Designing a minibinder against a heptose bisphosphate phosphatase

The target is D,D-heptose 1,7-bisphosphate phosphatase from Acidithrix, or possibly one domain of it: MRAIFLDRDGVLIDNVVRSDQTVGSPRSRADVIINPLSVQFVESLRQLSYSVVVVTNQPDIARHLLSLNELLGINSLIANRIPGIESIATCIHDKDDGCTCRKPLPGMLTKAAKRLGIDLNQSWMIGDRSSDIEAGAACGVRSICVPSLLSHSRPRRTCESHYPHFQADDLIDALRIITANSI

The starting design is a minibinder of 67 residues: MRPVLEEIDGKGKMPEEVKKILDEYDEDDPEEYDDKVNEYFEKYLPEDVKNIRFKILDKNTLLGIAE

Predicted starting complex, target first:
Amino acid sequence: MRAIFLDRDGVLIDNVVRSDQTVGSPRSRADVIINPLSVQFVESLRQLSYSVVVVTNQPDIARHLLSLNELLGINSLIANRIPGIESIATCIHDKDDGCTCRKPLPGMLTKAAKRLGIDLNQSWMIGDRSSDIEAGAACGVRSICVPSLLSHSRPRRTCESHYPHFQADDLIDALRIITANSI
Amino acid sequence: MRPVLEEIDGKGKMPEEVKKILDEYDEDDPEEYDDKVNEYFEKYLPEDVKNIRFKILDKNTLLGIAE
Repeated sequence: MRAIFLDRDGVLIDNVVRSDQTVGSPRSRADVIINPLSVQFVESLRQLSYSVVVVTNQPDIARHLLSLNELLGINSLIANRIPGIESIATCIHDKDDGCTCRKPLPGMLTKAAKRLGIDLNQSWMIGDRSSDIEAGAACGVRSICVPSLLSHSRPRRTCESHYPHFQADDLIDALRIITANSI
Repeated sequence: MRPVLEEIDGKGKMPEEVKKILDEYDEDDPEEYDDKVNEYFEKYLPEDVKNIRFKILDKNTLLGIAE
């Protein structure tokens, strides 16, 4: 089985630009803005026989800025709006918690692969941040960067990494890259 | 269409009641501990996520299965 690993925030939904100009994850269901390309993108991946696995860092839980109830509600809303998602893996640690799951560590990818029988060598990681590229590189998954989607703002290219990766302009371009480079 | 699975990794950042259950988790008798976790979330989950059944994967990780 082969998979597409997707970042949640900035890829399938917008990141939130806050009043102090910081950028972060939605903290309530009301903040969620679905990428209009997500439904067709995930459907196209399923038609190409990819399992679609979301992998997301949600440190706002550890920071007490997001309740587990709201996190589950946000993920449920996304899964209902975007049919074809196989799994959502969520790390609720902060960067200094010493976990193995928070990107750029590969733990969410490798654990999902073991549980679902995913061949990482035939799989891709799509994200908007260098930590997504690095998580893929750490477990042999090829990566595509897309510009980060921002609430009520133009997308912003934020992905920088010395590890090999592709740059795509959006999810349509990411699909083109996947189809051109899959064996 | 397959059910959506939610995998939550981060015992140390979970609600205190869930952390207690995971701290006492016995891999040889997981069903008792799965039941305790689900009783907690059934009490506190919003209506839009009440169709999720949790299993403990390990002392740090919950697997949520959409029904």

The site centres on an exposed strand of the target around Ile88 and Thr90, with which the binder's first strand pairs through backbone hydrogen bonds. On one side, the target's Leu68, Leu72 and Ile92 offer a hydrophobic surface, and on the other its Lys111 and Arg115 meet acidic binder residues. All structures here are predicted, and every binding outcome is computed from their interfaces rather than measured.

1. Pro3Thr is predicted to be on par with the starting design. The proline, in the binder's opening loop, only grazes the target's Glu86, and threonine grazes Ile85 as well. Elsewhere, binder Glu7 gains a salt bridge to the target's Lys111, while a little packing is lost. The position seems too peripheral for this exchange to matter, and the start remains the running best.

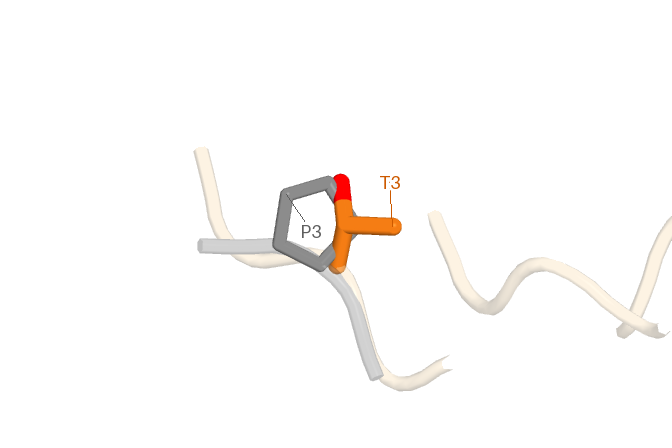
Pro3Thr, with no target residue near enough to draw; in the close-ups the old side chain is gray, the new one orange and target residues blue. These views use one predicted model apiece and draw its polar contacts as dashes; the discussion ignores those that don't recur across predictions.

2. Val4His, Gly10Tyr and Tyr44Arg together are expected to strengthen the complex. On the first strand, His4 packs against the target's Ala79 and Ile88, as valine did. Tyr10 fills out a loop to reach the target's Leu68 and Ile92, and Arg44, in the second helix, turns a marginal contact with the target's Asn69 into a hydrogen bond involving backbone. Binder Glu6 gains packing too, although Asp9 loses its strand pairing. The added contacts may outweigh that loss, but no single substitution can be credited. This variant becomes the running best.

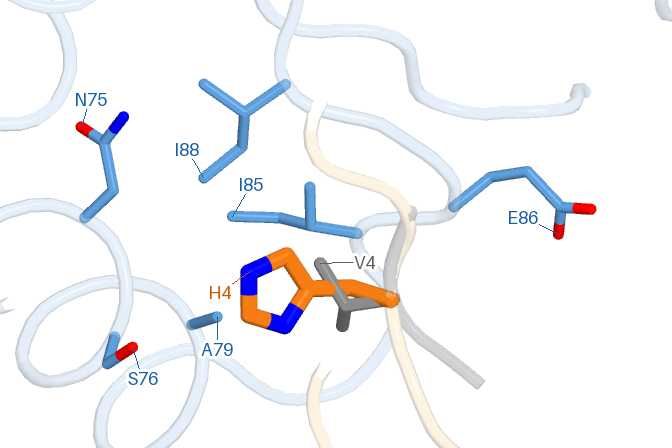
Val4His among the target's Asn75, Ser76, Ala79, Ile85, Glu86 and Ile88.

3. Relative to the running best, Lys13Val is predicted to bind far worse, and no reliable pose emerges. From its loop, the lysine lays its hydrocarbon stem against the target's Ile92 and His93 and forms a salt bridge with Asp97. Valine is short and uncharged, so it presumably cannot do both jobs. Lysine stays.

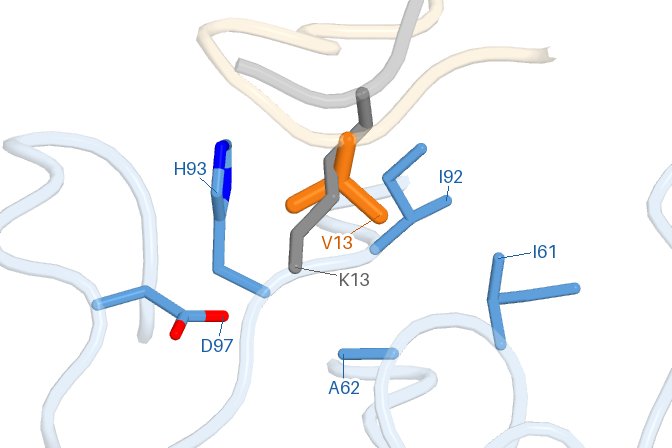
Lys13Val near the target's Ile61, Ala62, Ile92, His93 and Asp97.

4. With Ile8Gln and Lys13Arg, modelled engagement of the target is reduced, and the binder sits differently. Ile8, on the first strand, packs against the target's Ile92, whereas polar glutamine finds no lasting contact. Arginine keeps the positive charge but loses the bridge to the target's Asp97, merely brushing Ile61 and Ile92. Either change could be responsible, and neither is kept.

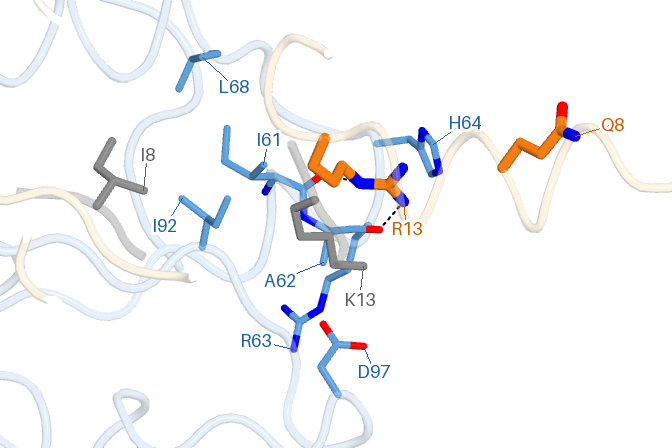
Lys13Arg and Ile8Gln, with target residues including Ile61, Ala62, Leu68, Ile92 and Asp97.

5. For Arg2Lys, His4Val and Ile8Tyr, the predicted strength of binding shrinks sharply, leaving no trustworthy pose. Lysine preserves a charge that lies near the target's like-charged Arg46, and valine restores the starting residue at position 4. Tyrosine puts a large ring where isoleucine met the target's Ile92. Poor fit there is plausible, though the substitutions cannot be separated. The variant is dropped.

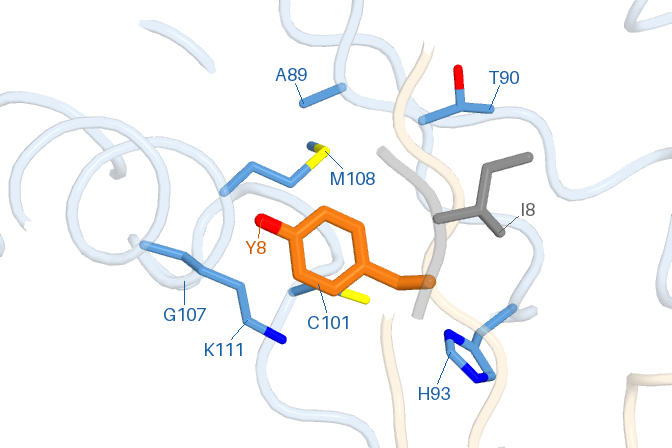
Ile8Tyr, with target residues including Ala89, Thr90, His93, Cys101 and Lys111.

6. Ile8Met is predicted to give a far looser binder, one that cannot be placed with confidence. This isolates position 8. Methionine is hydrophobic but flexible and unbranched, while isoleucine's branching suits a strand and presents a compact surface to the target's Ile92. Shape appears to matter as well as hydrophobicity, and Ile8 is retained.

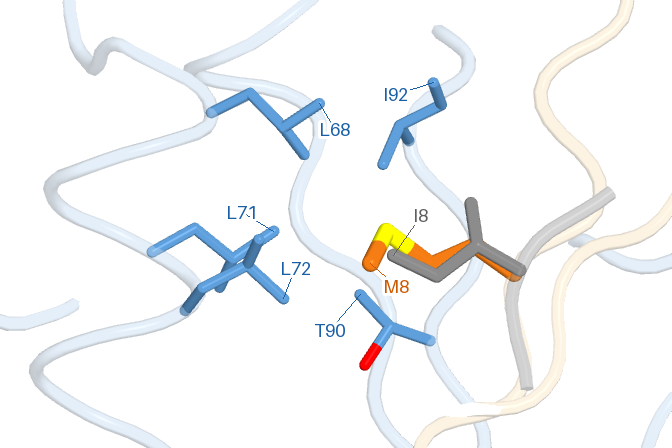
Ile8Met beside the target's Leu68, Leu71, Leu72, Thr90 and Ile92.

7. Ile8Val with Lys11Tyr is expected to weaken the complex greatly, and its docking is uncertain. Valine keeps the branch but is a carbon shorter, perhaps too short to pack well on the target's Ile92. Tyrosine replaces a loop residue that makes a backbone hydrogen bond with the target's His93, so the loss may come from either position. Both are discarded.

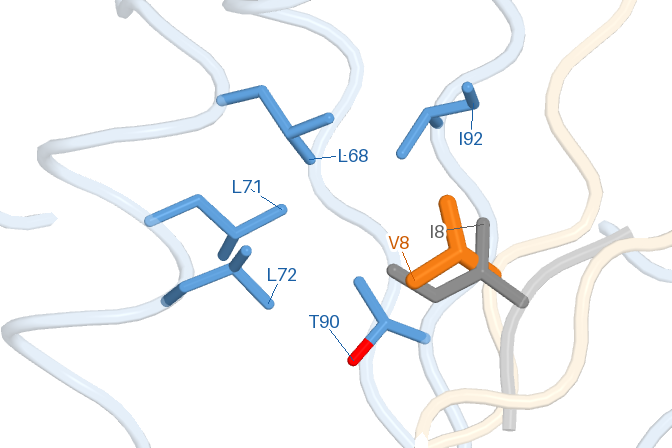
Ile8Val facing the target's Leu68, Leu71, Leu72, Thr90 and Ile92.

8. Against the running best, Arg44Ile, Val49Ile and Phe54Lys are predicted to bind far worse, with no dependable pose. In the running best, Arg44 bonds to the target's Asn69, loop residue Val49 packs on Gly73, and Phe54, on the second strand, lightly touches Leu72. Extra bulk against the glycine, or a charge beside the leucine, could disturb this face, as could losing the arginine. None is carried forward.

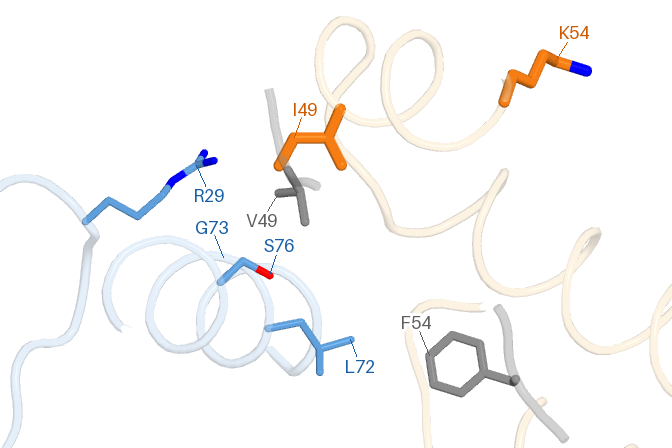
Val49Ile and Phe54Lys laid onto the earlier design's pose, with the target's Arg29, Leu72, Gly73 and Ser76.

9. Under Asp9Ser, Phe41Leu and Arg44Lys, computed engagement is greatly reduced, and no convincing complex forms. Serine removes a negative charge from the first strand near the target's Lys111, although that contact is slight in the running best. Leucine shrinks the helix side chain resting on the target's Leu68, and lysine replaces the residue bonded to Asn69. Modest losses may add up, but the contacts identify no single cause. The running best stands.

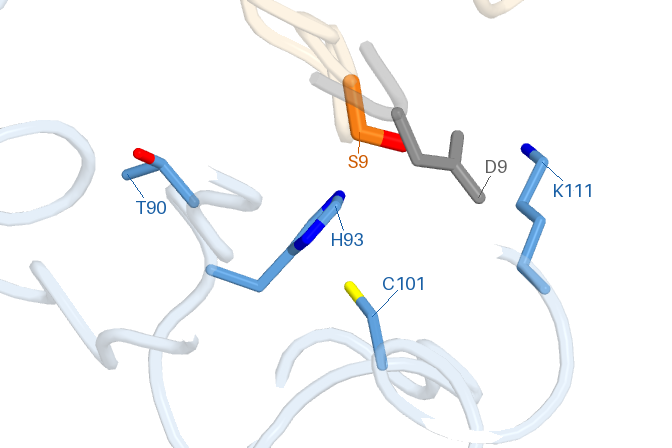
Asp9Ser laid onto the earlier design's pose, with the target's Thr90, His93, Cys101 and Lys111.

10. For Lys13Ser, predicted binding falls steeply, again without a credible pose. Serine can form hydrogen bonds, but it probably lacks the reach to cover the target's Ile92 and His93 and meet Asp97. Taken with valine, this suggests that a short side chain is inadequate here, whether polar or not. Lys13 remains.

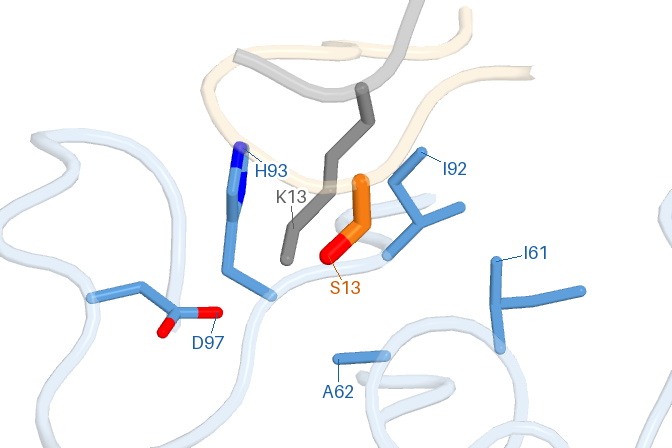
Lys13Ser with the target's Ile61, Ala62, Ile92, His93 and Asp97.

11. Glu6Gln with Tyr10Gly is predicted to make a far tighter binder. Glutamate on the first strand already packs on the target's Leu72 and Asn75 and hydrogen bonds to Asn75. Glutamine keeps these contacts and adds bonds to the target's Ser76 and the backbone of Leu72. Its amide can donate hydrogen bonds, which a charged carboxylate cannot, and that may explain the improvement. However, the return to Gly10 could also contribute, despite giving up the tyrosine's packing. Binder Arg2 now packs on the target's Pro83, and His4 shifts from the target's Ile88 to Ser76. Both substitutions enter the running best.

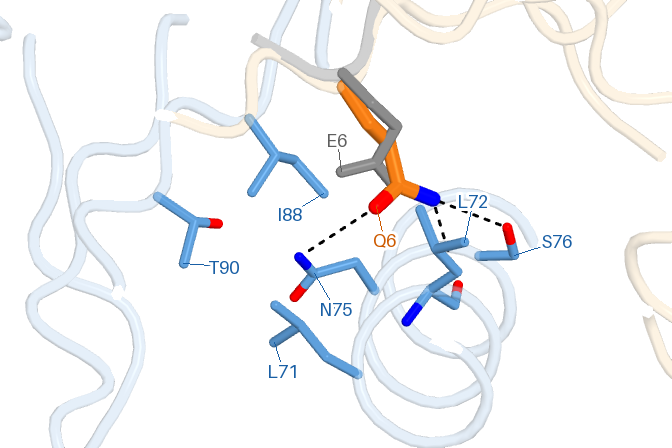
Glu6Gln among the target's Leu71, Leu72, Asn75, Ser76, Ile88 and Thr90.

12. Arg2His is expected to leave the strength of the complex about unchanged. Like arginine, histidine in this loop packs on the target's Asn80 and Pro83, and it adds a backbone hydrogen bond with Asn80. Either side chain seems to provide enough surface, and Arg2 stays.

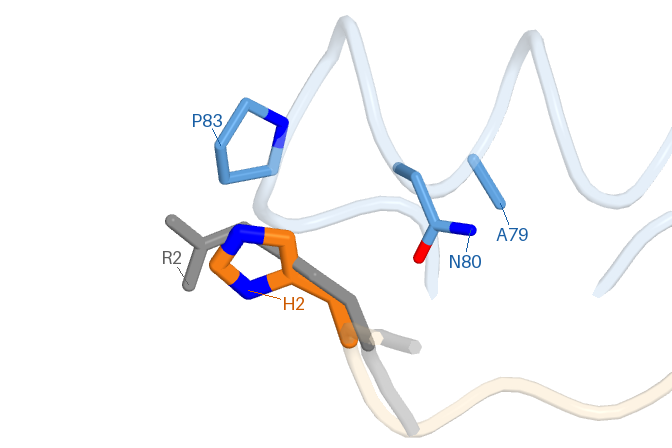
Arg2His beside the target's Ala79, Asn80 and Pro83.

13. Compared with the running best, Arg2Lys, His4Val and Gln6Ile are predicted to bind far worse. Lys2 leaves the target's Asn80 and Pro83 for a salt bridge with Glu86, close to the like charge of Arg46. Val4 keeps the target's Ala79 but trades Ser76 for Ile85. Ile6 still packs on the target's Asn75, but loses all of glutamine's hydrogen bonds. Binder Arg44 also loses its bond to the target's Asn69. New hydrophobic contacts apparently fail to replace the polar ones, though the blame cannot be divided. The variant is set aside.

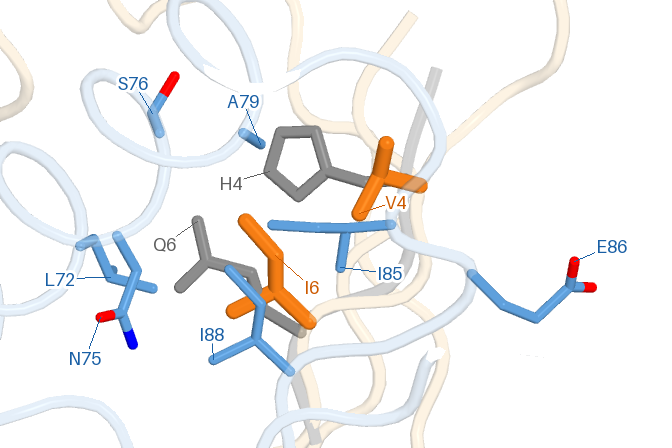
Gln6Ile and His4Val, with target residues including Leu72, Asn75, Ser76, Ala79 and Ile85.

14. With Gly64Ala, modelled engagement improves. Glycine on the binder's third strand has no steady target contact, and alanine just reaches the target's Leu72. So light a touch hardly explains the gain, and the methyl group may also steady the strand or fill a small gap. Ala64 joins the running best.

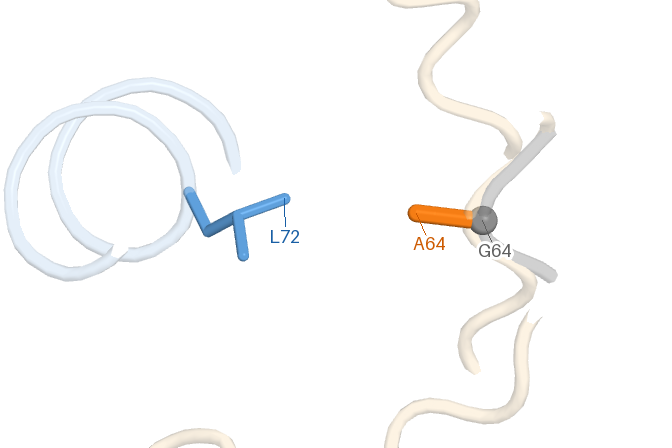
Gly64Ala next to the target's Leu72.

15. For Ala66Ile, the computed strength of binding shrinks. Alanine, further along the third strand, makes no consistent contact with the target. Isoleucine brushes the target's Ser76, while binder His4 loses its hydrogen bond to that serine. The larger side chain may crowd a useful polar contact, and alanine is retained.

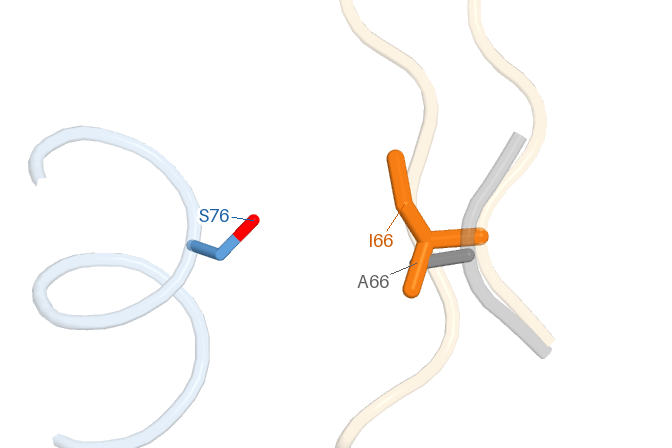
Ala66Ile next to the target's Ser76.

16. Leu45Val is predicted to loosen binding. Leucine, in the loop after the second helix, lightly touches the target's Asn69 and Leu72, but the shorter valine reaches only Asn69. Binder Pro15 gains packing on the target's Leu68, yet the design still loses ground. Even light coverage of Leu72 may be useful, and Leu45 stays.

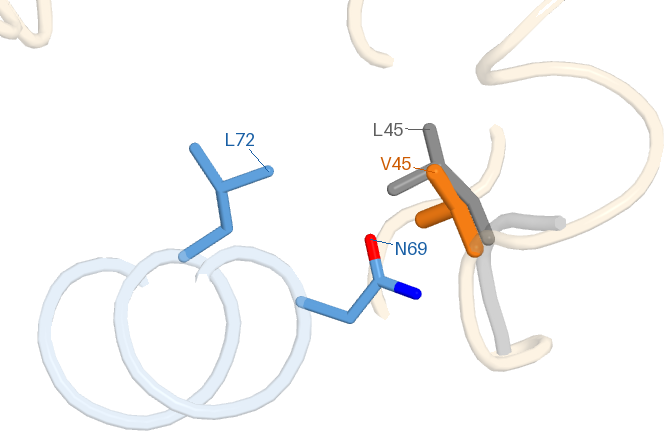
Leu45Val with the target's Asn69 and Leu72.

17. Leu5Tyr with Leu45Val is expected to weaken the complex. Tyr5 preserves leucine's packing on the target's Ser87 and backbone pairing with Ile88, and extends the pairing to Glu86. Val45 again misses the target's Leu72, and binder Arg2 loses its hold on the target's Asn80. Since Leu45Val is unfavorable alone, we can say only that tyrosine does not rescue it. Neither is adopted.

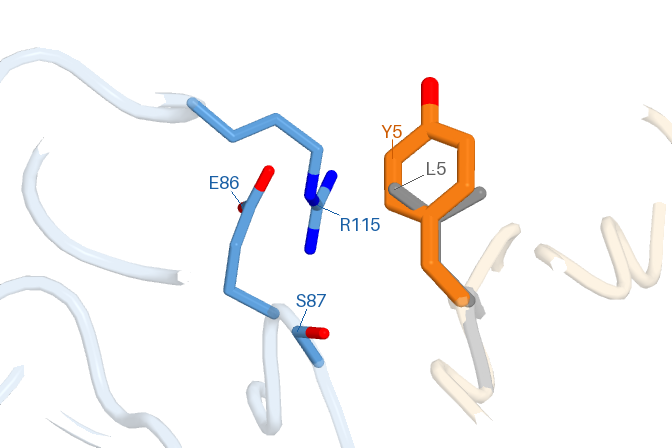
Leu5Tyr near the target's Glu86, Ser87 and Arg115.

18. Relative to the running best, Asp9Tyr with Lys13His is predicted to bind about the same. In the running best, Asp9 pairs with the backbone of the target's Thr90 and Ile92 and forms a salt bridge with Lys111. Tyrosine keeps the pairing and exchanges the bridge for packing on the target's Met108 and Lys111, while binder Asp58 and Thr61 lose their bonds to that lysine. His13 preserves lysine's packing and reaches the target's Asp97 with a hydrogen bond, so a positive charge may not be essential. Gains and losses seem to balance, and the running best is unchanged.

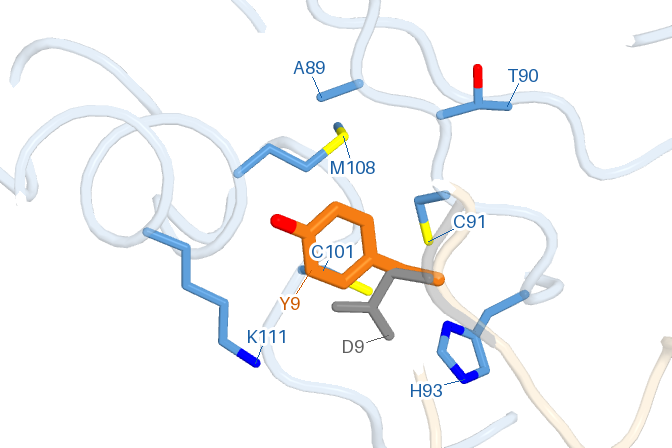
Asp9Tyr, with target residues including Thr90, His93, Cys101, Met108 and Lys111.

The best design overall is variant 14, which carries Val4His, Glu6Gln, Tyr44Arg and Gly64Ala. It is predicted to bind far better than the start, through a confidently modelled interface: MRPHLQEIDGKGKMPEEVKKILDEYDEDDPEEYDDKVNEYFEKRLPEDVKNIRFKILDKNTLLAIAE

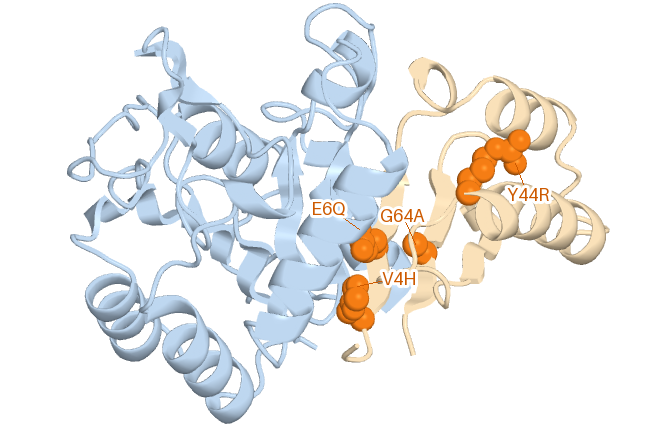
The whole final complex, with the target pale blue, the binder pale orange and side chains that differ from the start as orange spheres.

The predictions favor a binder whose strand pairs, through positions 5, 7 and 9, with the target's Ile88, Thr90 and Ile92. At binder position 8 they favor isoleucine against the target's Leu68, Leu72 and Ile92, with Phe41, Leu45, Phe54 and a small Ala64 around the same hydrophobic patch. The target's Asn75 and Ser76 appear to suit side chains that both pack and hydrogen bond, as binder Gln6 and His4 do. Binder position 13 seems to need enough reach to cover the target's Ile92 and His93 and bond with Asp97, which lysine provides, as does histidine alongside Tyr9.

Around this core, the favored design sets Glu7, Asp9 and Asp58 against the target's Arg115 and Lys111, Asp48 against its Arg29, and Arg44 against its Asn69. Binder positions 2 and 3 tolerate some change. The predictions argue against replacing Ile8 even with another hydrophobic residue, shortening positions 13 or 45, adding bulk at 66, or making positions 4 and 6 both hydrophobic, although that last change is seen only together with Arg2Lys.